Side-chain swaps in a minibinder against a Morganellaceae phage protein

The target is a phage protein from Morganellaceae, possibly just one domain of it. The site is a patch of beta strands, with hydrophobic and charged side chains, together with the neighbouring loops and a bit of helix. The binder is a 78-residue helical minibinder.

Target sequence: MAFNRKRIRLTLKLNGKDEVFTSDNKNKLSAVGLRISAEVSFGYGSPAPYARVRVYGLPQETMSKLITAKFQQVKTLRSLITIEAAEGEGDFAQVFSGGIFMALPEYSEAPNVSLVIEAISAVFESKLPTPAESYEGSHSVSEIISGICKRIGFSFESNNVNAMVDNPYLTGSDLEKIRWLCVNNDLDLYLGNNSVAIAPKGAPRNIKIAVISPDTGLIGYPVITNIGATFKCLYDPSIQFGALVRVKGSQIELCNGEWRVYGLRAQLETEMDSARWFMEIVGSNLKDEYVHVAR

Starting binder: SREEWFRRLRVIARAVVEAYWREFGDGVRGNSNAVFNNFSDMYAAARALGFDSDQLFGNVEALFDLVFEVDMEVEAER

Predicted complex (target, then binder):
């Protein structure tokens, strides 16, 4: 692995205005890149992605402005954060997008003060009731879900899903409607950054398969679990929630093979010694017809 | 215990939600931003009262559910 500078770009939308922070030398707030620490989680046990970000080295006036803007948004505007990551001269890729629920200074050890921002995706789409809707006759599940995604501004990915539903009556929140359709039609749902992907139960998303080995980024030893395996690898933006990954050449032979990414936590840090730049993966077993066995 | 942990947070959530209704006459059904405000205030209050920040962060979705549930209770009582 070559020495590549790790870069993070934060875009905060506060009171309808964008504020951009970056860890590279293109940071408009400083000639020196900001130290940023980000933790982003996707998972089967958490239906909504969530993130925690620490920004170090902000001038006190800037930090006070950001904290004040967050508290003044209470009645009419939602504050948003987008987290993007890149290595070397590579393009930024989105890691997280969601609504900010906390933005406060934190004193881990004085005088090193950080601004801590915490956010969650899709909370309104998951919780707020929407008007009931019904469809007469037989309808494509993918078409209904696509329509819901369009009205809430989510991207939609259907992975060989041909399920039909008769006379559906959908109630609750928009995401509750989507989940009901998935549960009742043996589909898995992968909720991402303002995105929905569906696939047959047990199947991964039909996207790029990453190979993870000791030579290409596997860190330490994988661990067998009741539902598959857990493992840690260098951060690779091509590895996404719900994707298929192939583990090769690990010292734990039962963990070698193909796994569906059923849990994903990225831990990303910039501008510090021994910076973290890795992901922790919960891999689940596949159905036999979806296995792509590594040789 | 996890039950005691949530019971304590529910007390905080109730106080925050009631204060919001008293000041603005509105809740999550009338103003979706109320959920973020009330969650943010409950979460910040809990941190100030000594709740472990990593434990709070690890339970974010459940705590949003708590705030929604409390808001529905307060609305129904009005």
């Amino acid at each position: 692995m070559a020495f590549n500078r790790k870069r993070i770009r934060l875009t905060l939308k506060l009171n309808g205005k964008d504020e951009v922070f970056t860890s590279d030398n293109k940071n408009k707030l400083s000639a020196v890149g900001l130290r940023i620490s980000a933790e982003v989680s996707f998972g089967y046990g958490s239906p909504a992605p969530y993130a925690r970000v620490r920004v170090y080295g902000l001038p006190q006036e800037t930090m006070s402005k950001l904290i004040t803007a967050k508290f003044q948004q209470v009645k009419t505007l939602r504050s948003l954060i987008t987290i993007e990551a890149a290595e070397g001269e590579g393009d930024f890729a989105q890691v997280f997008s969601g609504g900010i629920f906390m933005a406060l200074p934190e004193y881990s050890e004085a005088p090193n003060v950080s601004l801590v921002i915490e956010a969650i995706s899709a909370v309104f789409e998951s919780k707020l009731p929407t008007p009931a809707e019904s469809y007469e006759g037989s309808h494509s599940v993918s078409e209904i879900i696509s329509g819901i995604c369009k009205r809430i501004g989510f991207s939609f990915e259907s992975n060989n899903v041909n399920a039909m539903v008769d006379n559906p009556y959908l109630t609750g929140s928009d995401l509750e409607k989507i989940r009901w359709l998935c549960v009742n039609n043996d589909l898995d749902l992968y909720l991402g950054n303002n995105s929905v992907a569906i696939a047959p139960k047990g199947a991964p998303r039909n996207i790029k398969i990453a190979v993870i080995s000791p030579d290409t980024g596997l860190i330490g030893y994988p661990v067998i679990t009741n539902i598959g395996a857990t493992f840690k690898c260098l951060y690779d933006p091509s590895i996404q929630f719900g994707a298929l990954v192939r583990v090769k050449g690990s010292q734990i032979e039962l963990c070698n093979g193909e796994w569906r990414v059923y849990g994903l936590r990225a831990q990303l840090e910039t501008e510090m010694d021994s910076a973290r730049w890795f992901m922790e993966i919960v891999g689940s077993n596949l159905k036999d017809e979806y296995v792509h066995v590594a040789r | 215990s996890r039950e005691e942990w949530f019971r304590r947070l529910r007390v905080i959530a109730r106080a925050v939600v009631e204060a919001y209704w008293r000041e603005f006459g509105d809740g999550v059904r009338g103003n979706s931003n109320a959920v973020f405000n009330n969650f943010s205030d409950m979460y910040a209050a809990a941190r100030a009262l000594g709740f472990d920040s990593d434990q709070l962060f690890g339970n974010v979705e459940a705590l949003f559910d708590l705030v929604f549930e409390v808001d529905m209770e307060v609305e129904a009582e009005r």

Nothing here is measured: the structures are computed, and the effect of each swap is inferred from how its predicted interface is rated.

At the start, the binder's second helix lays F36, F39 and Y43 around target F101. Its third helix runs from target R52, past I120, to K127. Each trial modifies the working design, meaning the best variant so far, and is compared with it. Swaps are always in the binder.

Trial 1 is N37->A/F68->V, and predicted binding is greatly improved. In helix 2, A37 rests against target V74 just as the asparagine does, but without a polar amide. In helix 3, F68 lies on target K127 and L128, whereas the smaller valine only grazes that loop. Binder N33 gains a hydrogen bond to target R78 and binder V35 reaches target L128, while binder S32 and F36 leave target F124. The smaller side chains may let the helices settle differently, though neither swap can be credited alone. Both go into the working design.

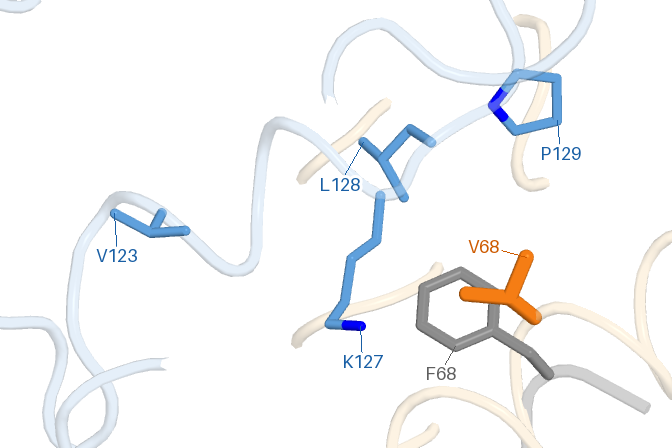
F68->V near target V123, K127, L128 and P129, with the old side chain in gray, the new one in orange and target residues in blue. Dashes in these pictures mark polar contacts in a single prediction; only those that persist from model to model count as bonds in the text.

Trial 2, Y43->K/V60->M, gives a large predicted loss. In the working design, Y43 lies against target F101 and M102 and hydrogen bonds to E118, while V60 sits among target Y50, F101 and I120. The variant cannot be placed reliably, so its contacts are unknown. Lysine gives up the ring and methionine may be too long for the valine's space; either could be responsible. Neither is kept.

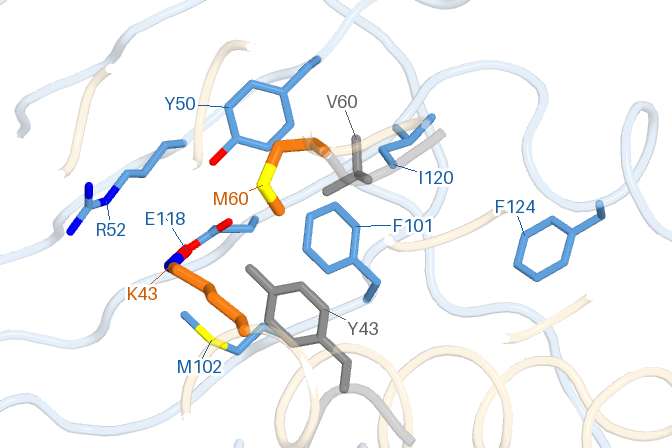
Y43->K/V60->M, with target Y50, F101, M102, E118 and I120.

Trial 3 makes the swap F64->Y, and predicted binding is essentially unchanged. Either ring at this helix 3 position contacts target I120, F124 and K127. Tyrosine drops the contact with target L128, and binder V28 also leaves L128 and P129. The site appears to accommodate a hydroxyl without rewarding it, and the working design keeps F64.

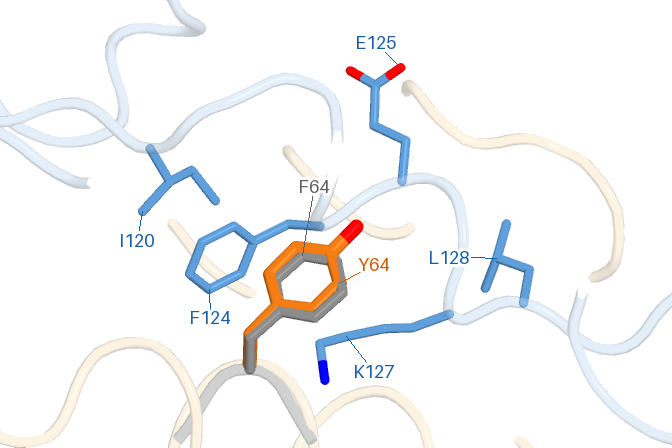
F64->Y beside target I120, F124, K127 and L128.

In trial 4, V28->F, predicted affinity is lower. This residue is in the loop before helix 2, where valine touches target L128 and P129. Phenylalanine moves over to K127 and L128, and binder F64 loses its own contact with L128. The ring may be awkwardly large here, but the contacts do not clearly explain the loss. V28 stays.

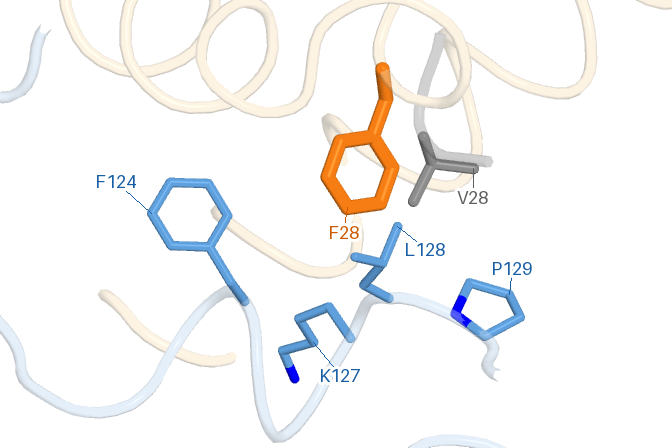
V28->F next to target K127, L128 and P129.

Trial 5 is G27->E, and the predicted effect is positive. Glycine, in the same binder loop, has no consistent contact with the target, while glutamate forms a salt bridge with target K75. Binder Y20, N33 and A34 also close onto target V74, although binder V28 lets go of L128 and P129. A plausible reading is that the charge pair draws this part of the binder toward the loop carrying V74 and K75. E27 is carried forward.

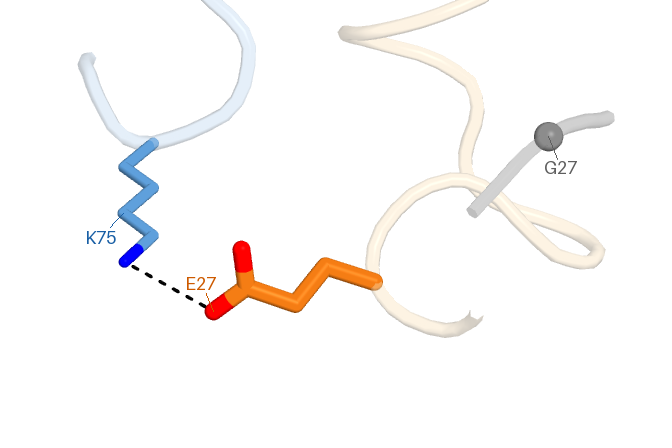
G27->E and target K75, with the old binder laid onto the new pose.

Trial 6, E27->Y/F39->L, is expected to be a weaker binder. Y27 leans on target V74 and K75 but cannot form the salt bridge. In helix 2, F39 spans target F101 and I120, whereas leucine reaches only F101. The missing charge and the thinner hydrophobic packing are both plausible costs, and the working design stays as it is.

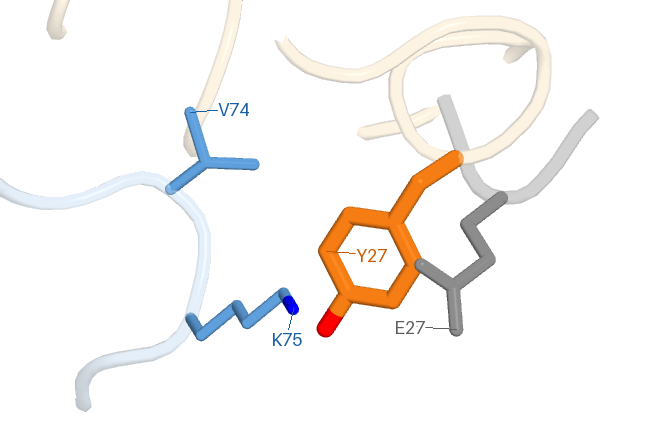
E27->Y beside target V74 and K75.

Trial 7 combines F36->E/F57->Y, and predicted binding is sharply reduced. Binder F36 nestles among target Q72, R78, G99, I100, F101 and I120. Glutamate makes a salt bridge with R78 and touches F124, but abandons the rest, and binder N33 loses its hydrogen bond to R78. Y57 keeps the phenylalanine's contacts and adds a hydrogen bond to the backbone of target R52. That makes the missing ring at 36 the likelier cause, though the swaps are not tested apart. Both are dropped.

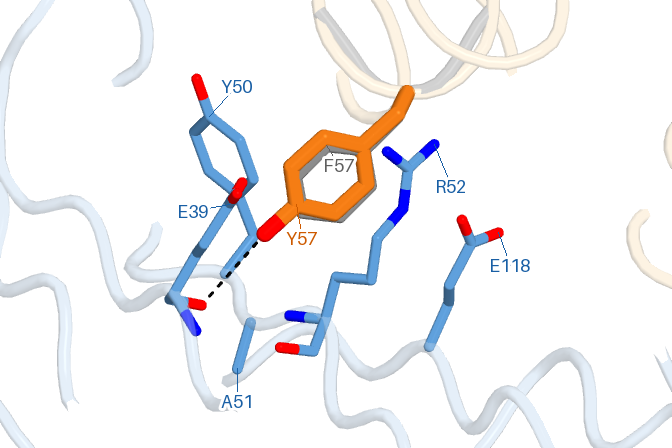
F57->Y with target Y50, A51, R52 and E118.

Trial 8 is F39->I/V68->L, with much lower predicted affinity. Isoleucine only brushes target F101, where F39 covers both F101 and I120. L68 makes firmer contact with target K127 than valine does, but binder N33 and F36 both lose target R78. A short, branched side chain at 39 may support helix 2 poorly, which would fit trial 6, although a second swap clouds both results. F39 and V68 remain.

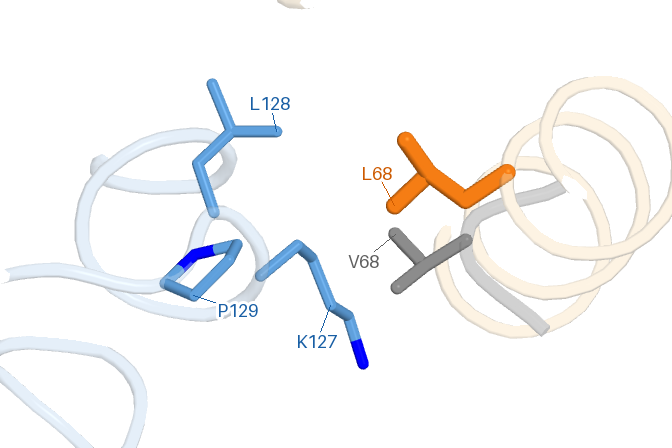
V68->L near target K127, L128 and P129.

For trial 9, N31->S/F64->M, the predicted effect is strongly negative. Binder loop residue N31 skims target V74 and L128, and serine skims only L128. Methionine has the same target neighbours as F64, namely I120, F124 and K127, so the direct contacts say little about a loss this large. Elsewhere, binder N33 and A34 leave target V74, and binder F36 leaves I120. An altered loop or the loss of a rigid ring might unsettle the fit. Neither swap is adopted.

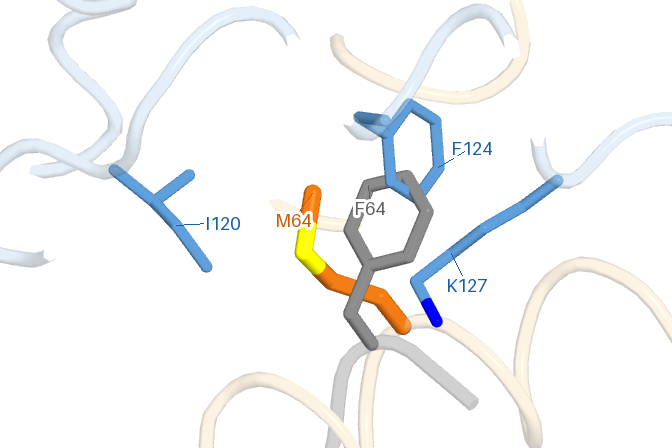
F64->M among target I120, F124 and K127.

Trial 10, E27->R/F57->E, is expected to be a far weaker binder. Arginine replaces the salt bridge to target K75 with two positive charges side by side. F57 normally covers target Y50, A51, R52 and E118. Glutamate there still touches Y50 and pairs with R52, but also lands near the negatively charged target E39. Repulsion at either position, along with the lost ring, could outweigh the new charge pairs, which include one between binder R47 and target E118. The working design is retained.

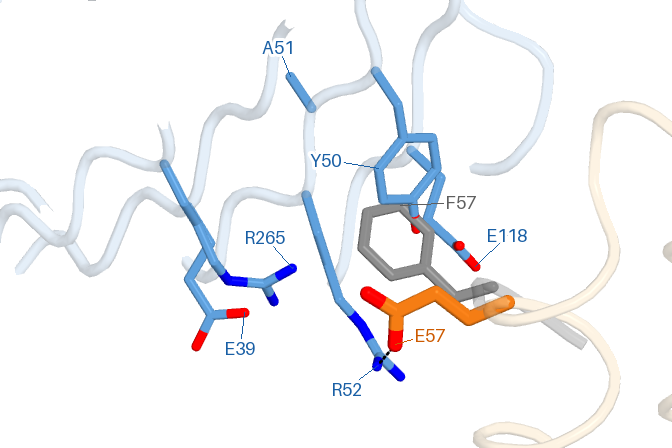
F57->E with target E39, Y50, R52 and E118.

Trial 11 is D54->L, and predicted binding is reduced. Near the start of helix 3, D54 forms a salt bridge with target R52, a residue that leucine hardly reaches. No other contacts change, so this is fairly clean evidence that the charge pair contributes. D54 is kept.

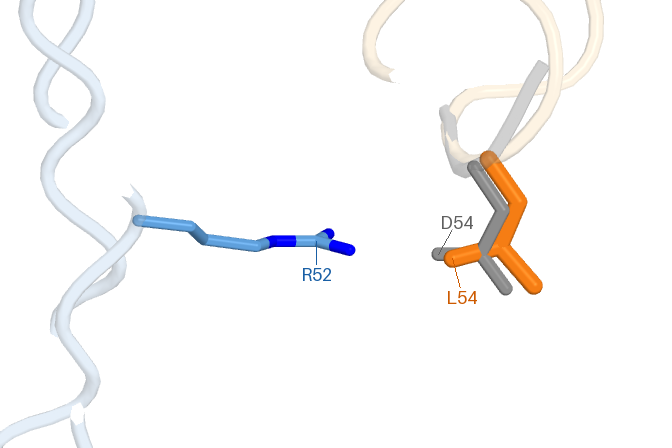
D54->L beside target R52.

Trial 12 tests E27->F/F64->D, and the predicted loss is large. No dependable binding pose emerges, so only the old contacts can be read. Phenylalanine at 27 cannot pair with the charge of target K75, and aspartate at 64 would put a short, charged group where a ring meets target I120 and F124. Shielding that charge from water is probably costly, but its share of the loss is unknown. Both swaps are set aside.

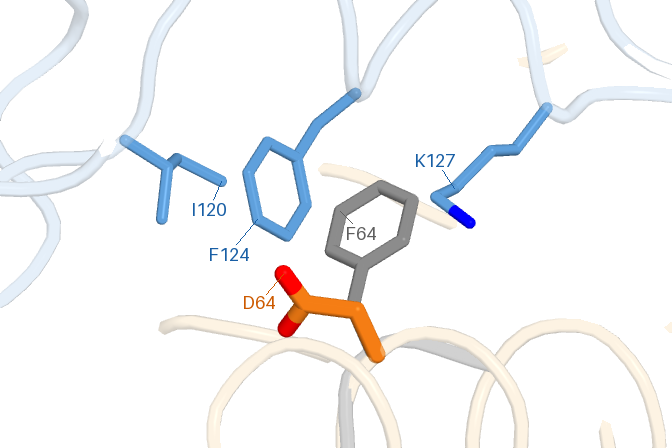
F64->D with target I120, F124 and K127, the variant laid onto the earlier design's pose.

With trial 13, A44->L/F64->Y, predicted affinity is higher. Alanine at 44, in helix 2, makes no lasting target contact, while leucine extends to target M102 and L104. Y64 keeps the ring's contacts with target I120, F124 and K127. Since F64->Y alone makes no real difference in trial 3, albeit on an earlier background, the added hydrophobic packing of L44 is the likely source of the gain. Binder E61 also gains a hydrogen bond to the backbone of target A48, but that bond appears in several losing variants too. Both swaps join the working design.

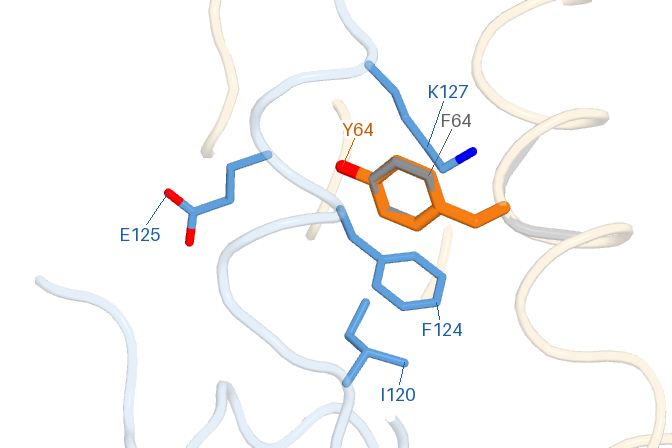
F64->Y next to target I120, F124, E125 and K127.

Trial 14 is V35->W/S40->F, and predicted binding is greatly reduced. Both positions are in helix 2: V35 touches target L128, and S40 sits against target F101 and hydrogen bonds to its backbone. The variant's placement is too uncertain to assign contacts. Two bulky rings may not fit where the helix lies so close, and phenylalanine cannot replace the serine hydroxyl. Neither is carried forward.

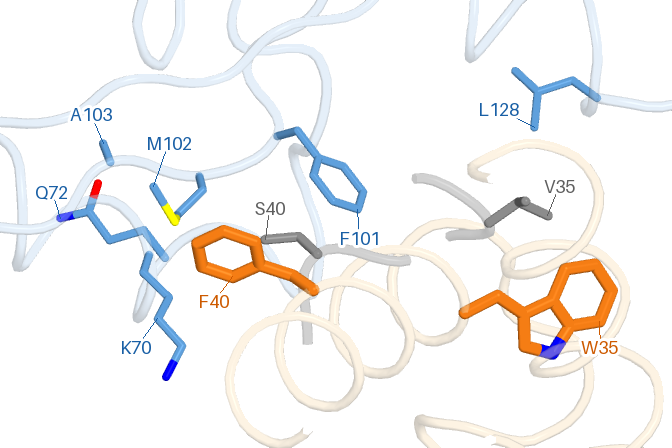
V35->W/S40->F with target K70, Q72, F101, M102 and L128.

Trial 15, S40->Y, has a strongly negative predicted effect. Again there is no trustworthy pose to set against serine's hydrogen bond to target F101. Here a ring at 40 is enough by itself, even one carrying a hydroxyl, which suggests that space is the constraint. It leaves open whether W35 alone would be tolerated. S40 stays.

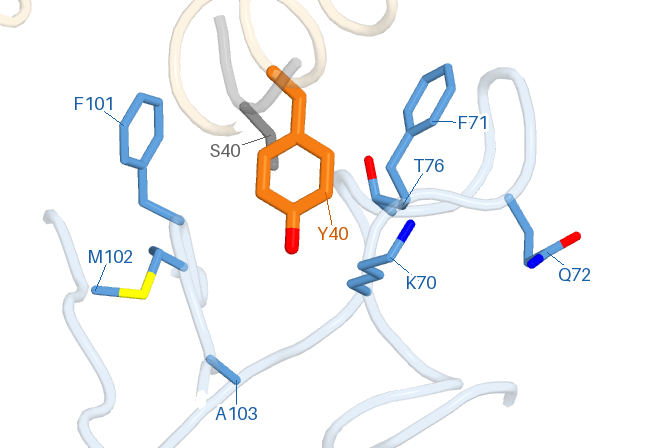
S40->Y with target K70, F71, Q72 and F101.

Trial 16 is A37->D, and predicted binding is about the same. Alanine touches target Q72 in the working design. Aspartate keeps that contact, reaches Q73 and hydrogen bonds to its backbone, while binder F24 picks up target K75. The new bond may only repay the cost of stripping water from the carboxylate. The working design keeps A37.

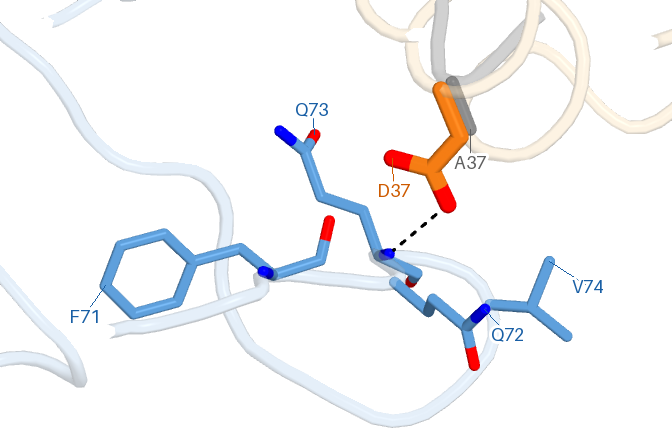
A37->D near target Q72, Q73 and V74.

The best design overall is the one from trial 13. It carries G27->E/N37->A/A44->L/F64->Y/F68->V, has a confidently modelled interface, and is expected to be a much stronger binder than the start.

Final binder: SREEWFRRLRVIARAVVEAYWREFGDEVRGNSNAVFANFSDMYLAARALGFDSDQLFGNVEALYDLVVEVDMEVEAER

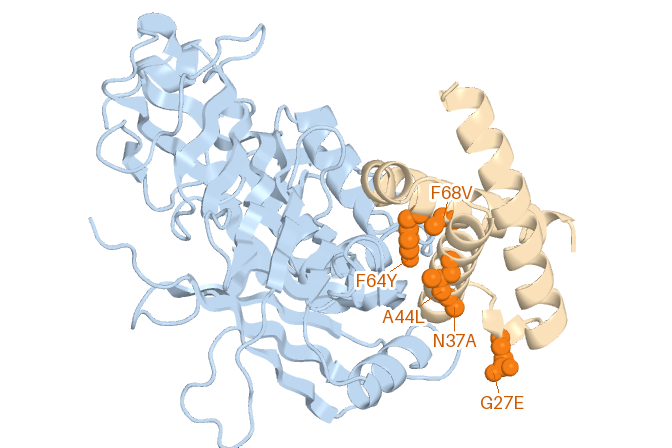
The whole final complex, with the target in pale blue, the binder in pale orange and the side chains that differ from the start as orange spheres.

For this target, the predictions favor an aromatic and hydrophobic core over F101, M102 and I120, supplied by binder F36, F39, Y43 and V60, with F57 over target Y50 and R52 and either phenylalanine or tyrosine at 64. Most evidence for these positions comes from paired swaps, so it supports the group more firmly than any one member. Leucine at 44 appears to extend the patch usefully to target L104.

Around that core, they favor acidic binder residues facing the target's basic ones, most clearly E27 opposite K75 and D54 opposite R52. Binder E61 and D65 pair with target K127 as well, though neither is varied. Elsewhere modest side chains suit the site: serine at 40, valine at 28 and, on less direct evidence, valine at 68 and alanine or aspartate at 37. The predictions argue against large rings at 40 or 28, giving up the acids at 27 and 54, and trading core aromatics for charged or aliphatic side chains, even when the trade buys a new salt bridge.